The starting design was a 119-residue nanobody that could not be placed with confidence on its target, a nucleoside 2-deoxyribosyltransferase from Nectriaceae. All structures and changes in binding described here were computed, not measured.

Target: MASMAPPAQVIKAPARPQQTHRLSVFLAGTTSATGERDWRDALSNSLADQPVTLFNPKRTDWDSTWREDSSDKRWADQIQWELDMQDVADVIVVLFHGVTPAPISLAEMGMASRTGKLIACALDGYSKQGYVEAVCRKYKAPFVRNEDDLRRVVIERLGELRTGSAGR

Starting nanobody: QVKLQESGGGLVQPGGSLRLSCASSVPLSRIHKMGWYRQAPGKQRELVAGIDIIGSSYYADSVKGRFTISRDDAKNTVFLQMNSLTTEDTAVYYCNAMANYGLRLYDYWGQGTQVTVSS

In silico complex, binder last:
């Protein structure tokens, strides 16, 4: 009888966990309303049976009137959480949707590209899709153009990381 | 480069306790995650417990509730408190650290410390 893997743990900003799974994924990328289903929810649901911690920076109580600098503690705490969880995560997923410019996501992709943690998805229509692909090619990070391929590559990467640390 | 030195292993009776220590040659703030694996004769090395740079911990199912991992940044040391030991816990325990060297994450390993649980 095969044992069931522990379910995925979703940690939403600004929560800081006491215990996690060994492997974790940070879900960076487009957070603006796009008129389409929430890609972070879709990816999280597809990983629900994996023993993985998912860091989700998107929150429903985000207020567009917050100042976006250190004078606003709410904004500053969110940014620090995002930076800290990216340091913790083993995999950093960055998804670029075609309807948004996503300047923060480009910066996150740049920071992650040289860590060995990046998996990038730039959907068709994203104005900088070619640049994202070029960065990924340079640093040998996985690059995909759709959410189905993103899910497959994330699952594959998690499988690789599980076996790499087991001392096989 | 990270050097790791384990201590605290030994012989203990079933139901007993041991505390393992792993001293790091670098500040723990420079280590992505650090923890313990173990390998019994004829078996594969397996995860026991770990702790990351923000203090979140993770455990193998077989040790949850009995083992506790902790860190002391001032001493550059990670501890594994092992309670309610059974003969199934007999193994060589290896400290592991995952840390950057340049643009890559590397695994660094200690030499191992023997834990033997027998009456």
């Amino acid at each position: 009888m095969a044992s069931m893997a522990p379910p995925a743990q979703v940690i939403k900003a600004p929560a800081r966990p006491q215990q996690t799974h060994r492997l974790s994924v940070f879900l960076a990328g487009t957070t603006s309303a796009t008129g389409e289903r929430d890609w972070r929810d879709a990816l999280s649901n597809s990983l629900a049976d994996q023993p993985v911690t998912l860091f989700n920076p998107k929150r429903t109580d985000w207020d567009s009137t917050w100042r976006e600098d250190s004078s606003d503690k709410r904004w500053a705490d969110q940014i620090q959480w995002e930076l800290d969880m990216q340091d913790v995560a083993d995999v950093i997923v960055v998804l670029f949707h075609g309807v948004t410019p996503a300047p923060i996501s480009l910066a996150e992709m740049g920071m992650a590209s040289r860590t060995g943690k990046l998996i990038a998805c730039a959907l068709d229509g994203y104005s900088k899709q070619g640049y994202v692909e070029a960065v990924c090619r340079k640093y040998k990070a996985p690059f995909v153009r759709n959410e189905d391929d993103l899910r497959r590559v994330v699952i594959e990467r998690l499988g690789e990381l599980r076996t790499g640390s087991a001392g096989r | 480069q990270v050097k790791l030195q384990e201590s605290g292993g030994g012989l203990v009776q079933p139901g007993g306790s041991l505390r393992l220590s792993c001293a790091s040659s670098v500040p723990l703030s420079r280590i992505h995650k650090m923890g313990w694996y173990r390998q019994a004769p004829g078996k594969q090395r397996e995860l026991v417990a770990g702790i990351d740079i923000i203090g979140s911990s993770y455990y193998a199912d077989s040790v949850k509730g009995r083992f506790t991992i902790s860190r002391d940044d001032a001493k550059n040391t990670v501890f594994l408190q092992m309670n309610s030991l059974t003969t199934e816990d007999t193994a060589v325990y290896y400290c592991n650290a995952m840390a950057n060297y340049g643009l890559r994450l590397y695994d660094y390993w200690g030499q191992g410390t023997q834990v033997t649980v027998s009456s």

Residues are numbered sequentially along each chain, not by an antibody scheme. Each variant was made from, and compared with, the parent sequence, meaning the best design at that point.

## L103F in CDR3

With L103F, the complex was predicted to form more readily. The nanobody now had a defined pose, in which Phe103 lay against target Arg114 and Tyr139 and made a backbone-to-backbone hydrogen bond with target Gly116. An aromatic ring plausibly suited the flat faces of arginine and tyrosine better than leucine did. The mutation was kept.

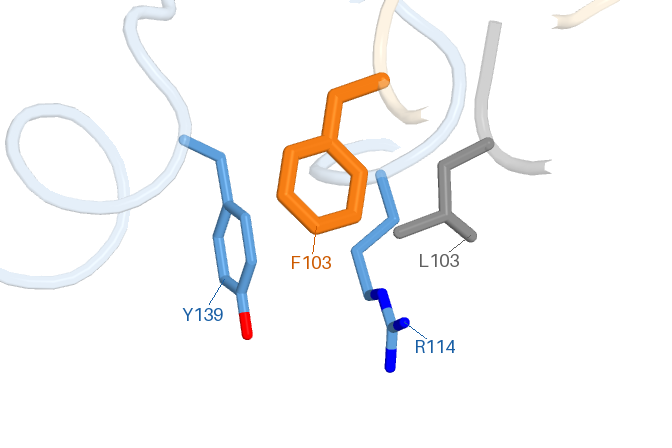
L103F with target Arg114 and Tyr139, showing the old side chain in gray, the new one in orange and target residues in blue. Throughout, dashed lines are the polar contacts of just the one model drawn; the text follows the consensus of the predictions, so the two can differ.

## K33E in CDR1

The K33E variant was predicted to bind far worse and was dropped. Lys33 had formed a salt bridge with target Asp90 and a hydrogen bond to the backbone of target Arg22. With glutamate, no reliable pose remained, probably because repulsion replaced the attraction to Asp90.

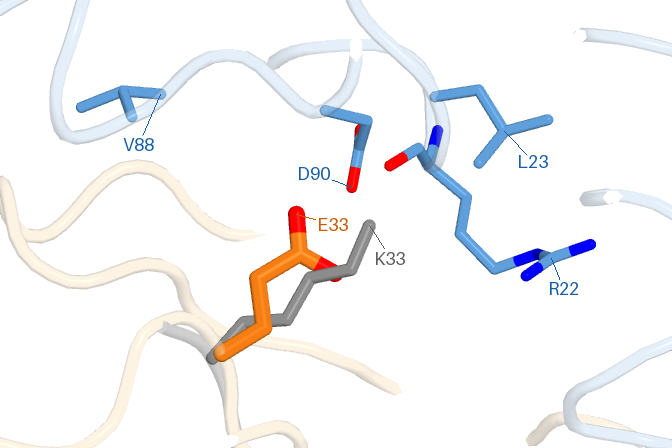
K33E laid onto the parent's pose, with target Arg22, Leu23, Val88 and Asp90.

## S57P in CDR2

The S57P variant's predicted affinity was roughly maintained. The Ser57 backbone had hydrogen-bonded to those of target Gln18 and Thr20, whereas proline only grazed that loop. Binder Ile54, Ser56 and Leu105 also lost contacts. Why these losses cost so little was unclear, and serine stayed.

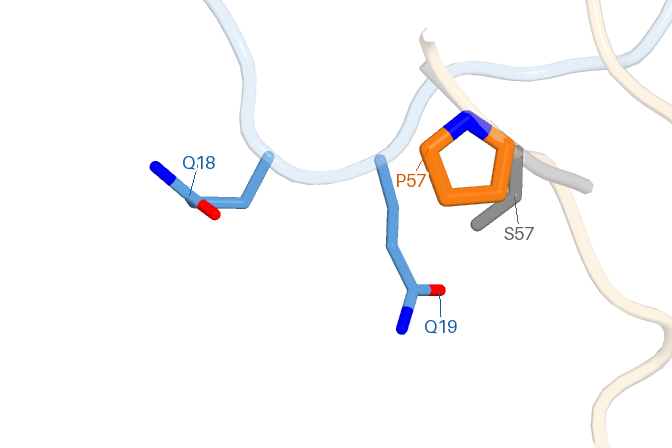
S57P with target Gln18 and Gln19.

## G102D in CDR3

After G102D, the complex was expected to form more readily. Glycine had only brushed target Arg114, but aspartate made a salt bridge with target Lys140, a likely source of the gain. Binder Asn100 also picked up contacts with target Arg114 and Thr115. Binder His32 shifted a hydrogen bond from the backbone of target Asp87 to that of Ala89, while Leu105 left target Lys117. This variant became the parent sequence.

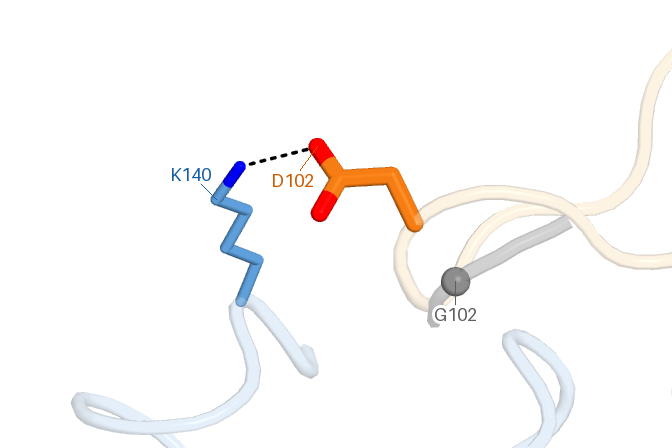
G102D with target Lys140.

## F103V in CDR3

With F103V, the nanobody was predicted to bind worse. Valine still met target Arg114 and made a backbone hydrogen bond with target Gly116, but the packing against Tyr139 was gone, suggesting that it was too short. Binder Asn100 lost its hydrogen bond and Asp102 its salt bridge as well. Phe103 remained.

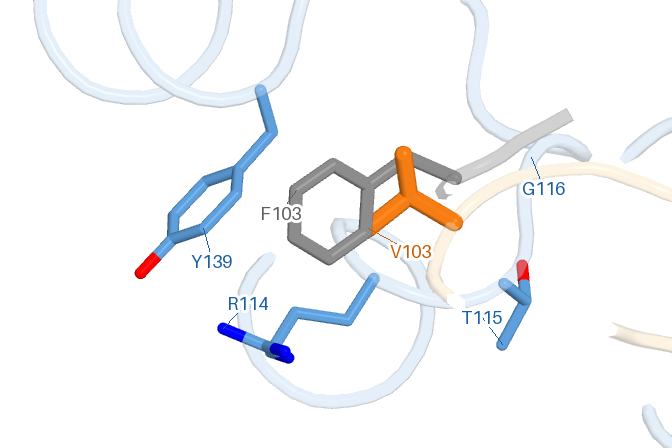
F103V with target Arg114, Thr115, Gly116 and Tyr139.

## H32N in CDR1

Computed affinity decreased with H32N, which was discarded. His32 had rested on target Val88 and hydrogen-bonded to target Asp90 and the Ala89 backbone. The smaller asparagine apparently could not fill this spot and only skimmed target Asp87 and Lys117. The binder's Asn100 hydrogen bond and Asp102 salt bridge again disappeared.

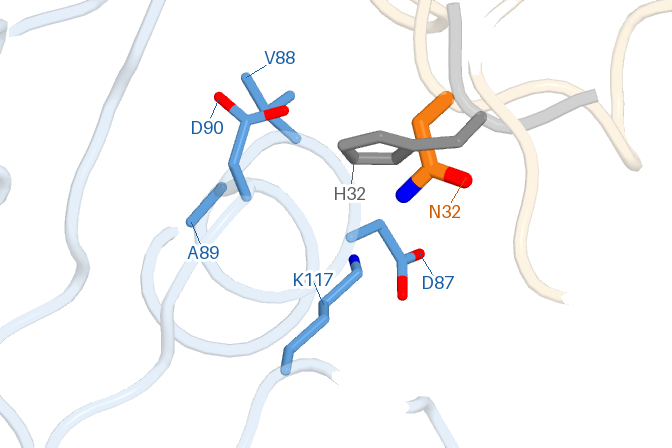
H32N with target Asp87, Val88, Ala89, Asp90 and Lys117.

## D52E in CDR2

With D52E, the complex was predicted to form less readily, so Asp52 stayed. Both acids packed against target Val88, but the neighbouring binder Ile53 lost its contact with target Asp87, perhaps displaced by the longer side chain. New contacts from binder Arg104 to target Arg157 and from Asp107 to target Arg22 did not compensate.

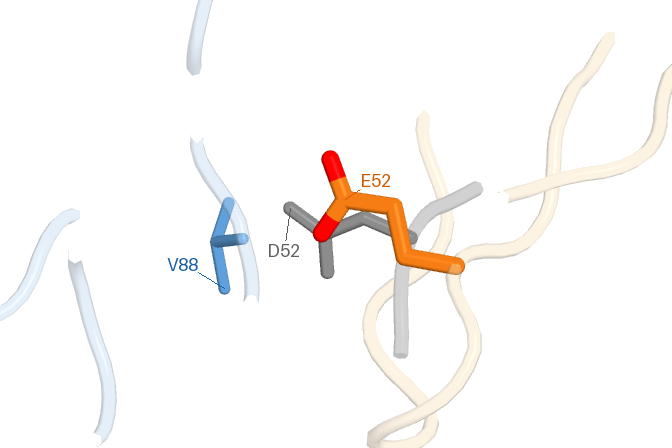
D52E with target Val88.

## I53W in CDR2

The I53W variant was expected to bind worse and was set aside. Isoleucine had sat against target Asp87, while tryptophan found no consistent contact. Its rings may have been too bulky to settle there.

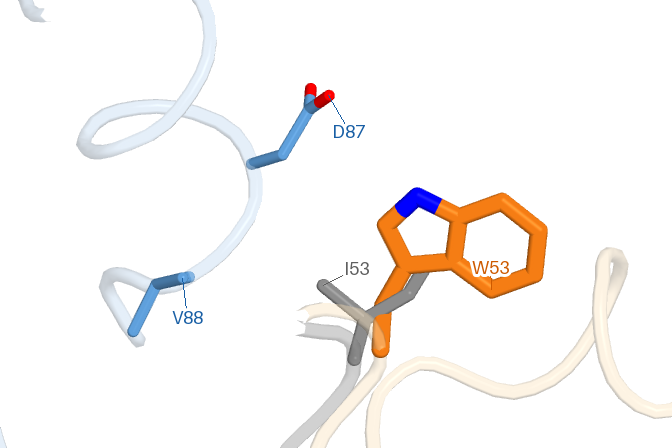
I53W with target Asp87 and Val88.

## N100D in CDR3

Predicted affinity fell with N100D. Asn100 had hydrogen-bonded to the backbone of target Arg114 and packed against target Thr115. Aspartate hardly reached Thr115, and the binder's Asp102 salt bridge was lost too. The site probably needed the amide's hydrogen-bond donor, which a carboxylate lacks. Asn100 was retained.

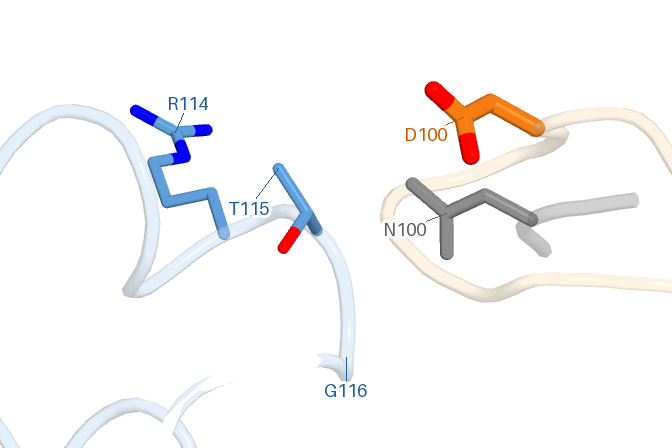
N100D with target Arg114, Thr115 and Gly116.

## K33N in CDR1

After K33N, the complex was predicted to form far less readily, and the variant was dropped. Without the lysine's links to target Asp90 and Arg22, the nanobody had no dependable pose. Since asparagine is neutral, losing lysine appeared to be damaging even without added repulsion.

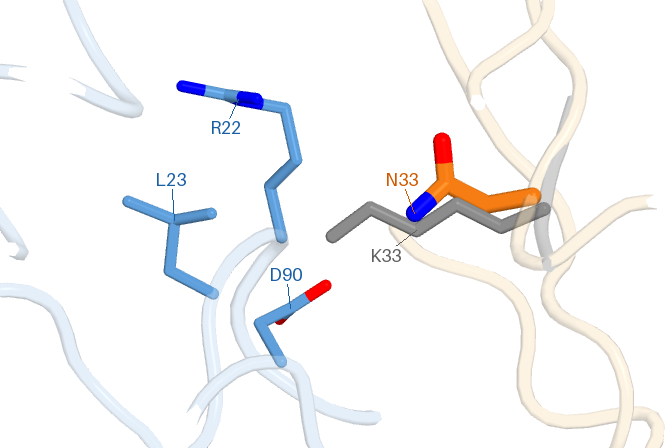
K33N laid onto the parent's pose, with target Arg22, Leu23 and Asp90.

## D102Y in CDR3

With D102Y, modelled binding was worse. Tyrosine gave up the salt bridge to target Lys140 and made no lasting contact, although binder Asn100 gained a hydrogen bond to the backbone of target Thr115. Charge seemed more useful here than bulk, and Asp102 stayed.

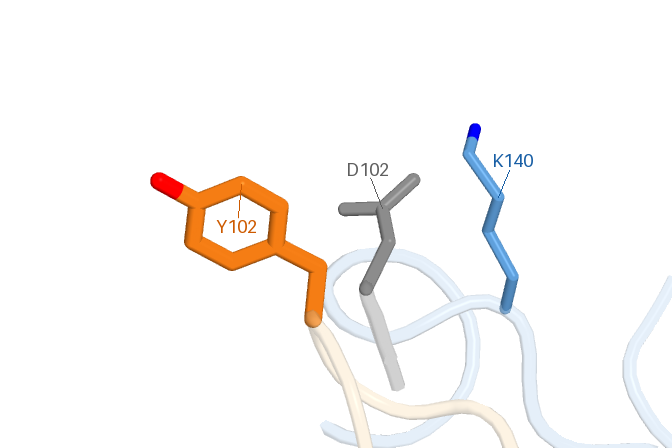
D102Y with target Lys140.

## K33R in CDR1

The K33R variant's predicted affinity decreased sharply. Arginine preserved the positive charge, yet the nanobody could no longer be placed reliably. Bridging target Asp90 and the Arg22 backbone therefore seemed to depend on lysine's length and compact amino group as well as its charge. Lys33 remained.

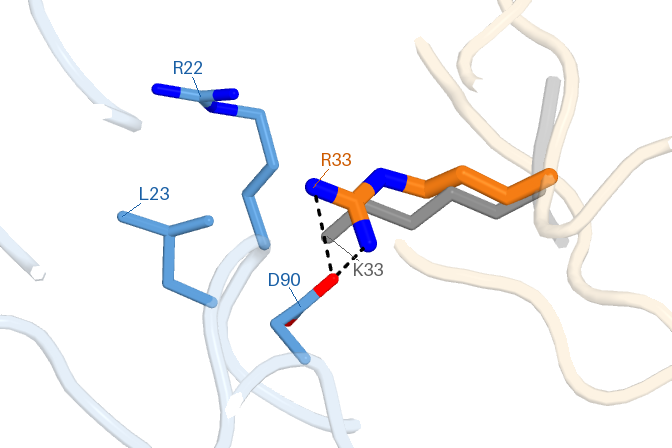
K33R with target Arg22, Leu23 and Asp90.

## Y58P in CDR2

With Y58P, the complex was expected to form about as readily. Tyrosine had lain against target Arg22, while proline merely brushed target Thr20. A new salt bridge from binder Asp107 to target Arg22 may have offset the loss. The parent sequence was unchanged.

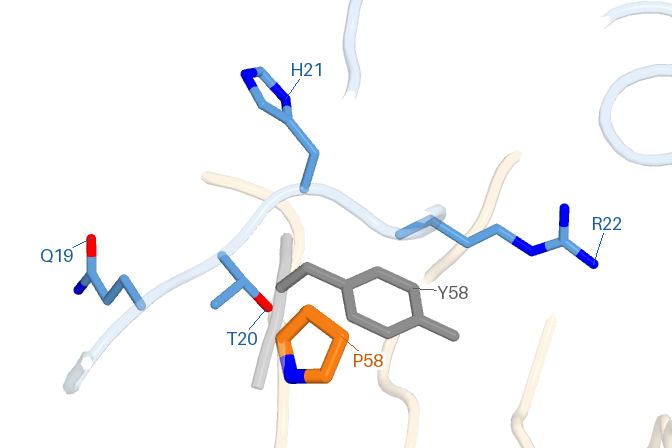
Y58P with target Gln19, Thr20, His21 and Arg22.

## Y58V in CDR2

The Y58V variant was predicted to bind better and was carried forward. Valine traded tyrosine's packing against target Arg22 for light contact with target Gln19 and Thr20, and binder Leu105 returned to target Lys117. The ring appeared dispensable, but the local contacts did not explain the gain.

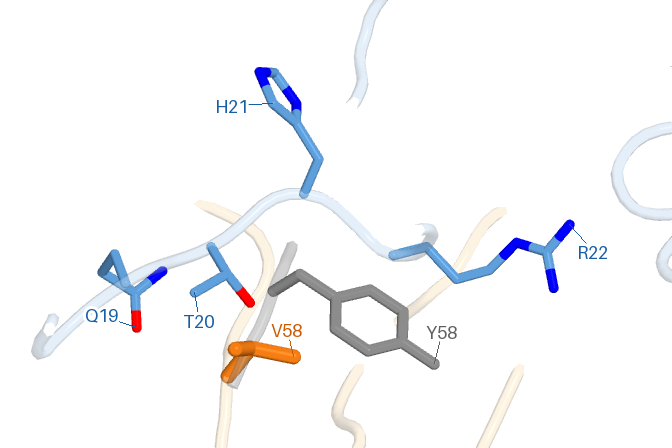
Y58V with target Gln19, Thr20, His21 and Arg22.

## D107N in CDR3

Computed affinity increased with D107N, and the mutation was kept. Both residues packed against target Gly164, but the hydrogen bond moved from the backbone of target Ser165 to that of Leu161. Binder Met98 now also met Leu161, and the Leu105 backbone hydrogen-bonded to target Arg157. An amide able to donate to a backbone carbonyl may have seated CDR3 better along this target helix.

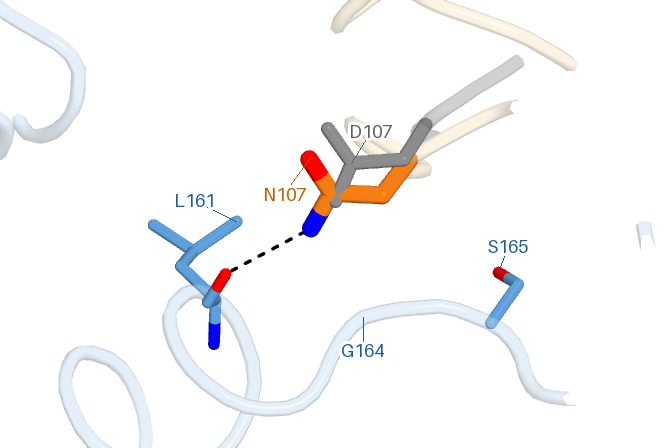
D107N with target Leu161, Gly164 and Ser165.

## F103Y in CDR3

After F103Y, the complex was predicted to form about as readily. Tyrosine packed against target Arg114 and Tyr139 as phenylalanine had, suggesting that the ring mattered and the hydroxyl added little. Phe103 stayed.

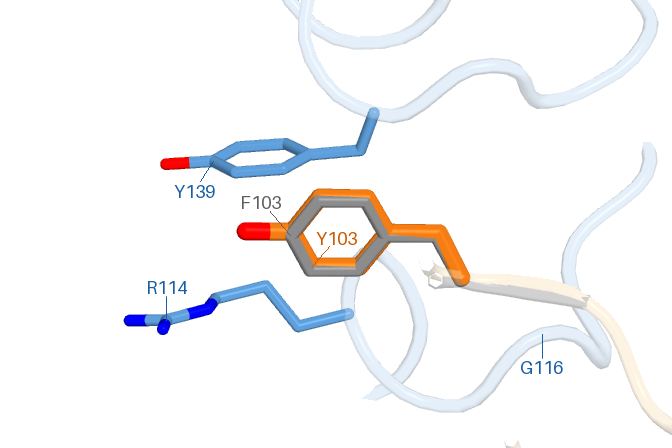
F103Y with target Arg114, Gly116 and Tyr139.

## I54L in CDR2

With I54L, the nanobody was expected to bind about equally well. Leucine preserved isoleucine's contact with target Val88 and also reached target Asp84. Either aliphatic shape seemed adequate, and Ile54 was retained.

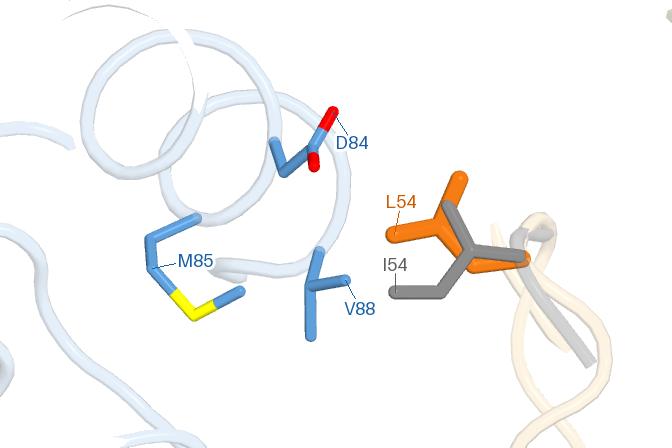
I54L with target Asp84, Met85 and Val88.

## The final design and what the target favored

The best design combined L103F, G102D, Y58V and D107N. It had a confidently modelled interface and was predicted to bind far better than the starting nanobody.

Final nanobody: QVKLQESGGGLVQPGGSLRLSCASSVPLSRIHKMGWYRQAPGKQRELVAGIDIIGSSVYADSVKGRFTISRDDAKNTVFLQMNSLTTEDTAVYYCNAMANYDFRLYNYWGQGTQVTVSS

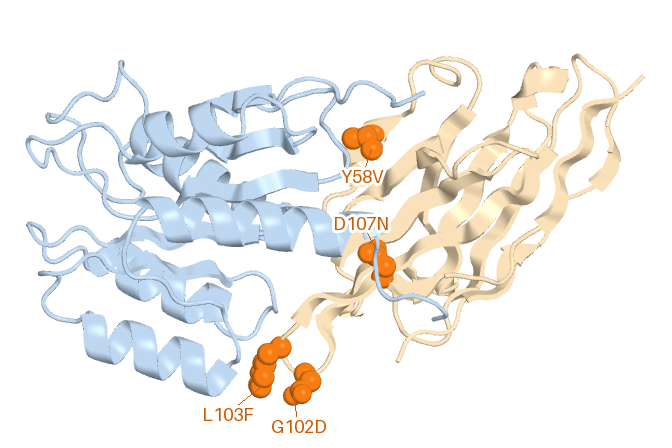
The final complex, with the target pale blue, the binder pale orange and side chains that differ from the start as orange spheres.

Above all, the predictions favored lysine at binder position 33, facing target Asp90 and the Arg22 backbone, with His32 beside it on target Val88, Ala89 and Asp90. In CDR3 they favored an aromatic ring at 103 against target Arg114 and Tyr139, an acid at 102 for target Lys140, and neutral amides at 100 and 107 to hydrogen-bond to the target backbone. In CDR2 they preferred modest side chains: Asp52, Ile53 and isoleucine or leucine at 54 along the target helix bearing Asp87 and Val88, and valine at 58 by target Thr20.

The predictions argued against every replacement tried for Lys33, even arginine. They also disfavored smaller residues at 32 and 103, larger ones at 52 and 53, aspartate at 100 or 107, and loss of the charge at 102.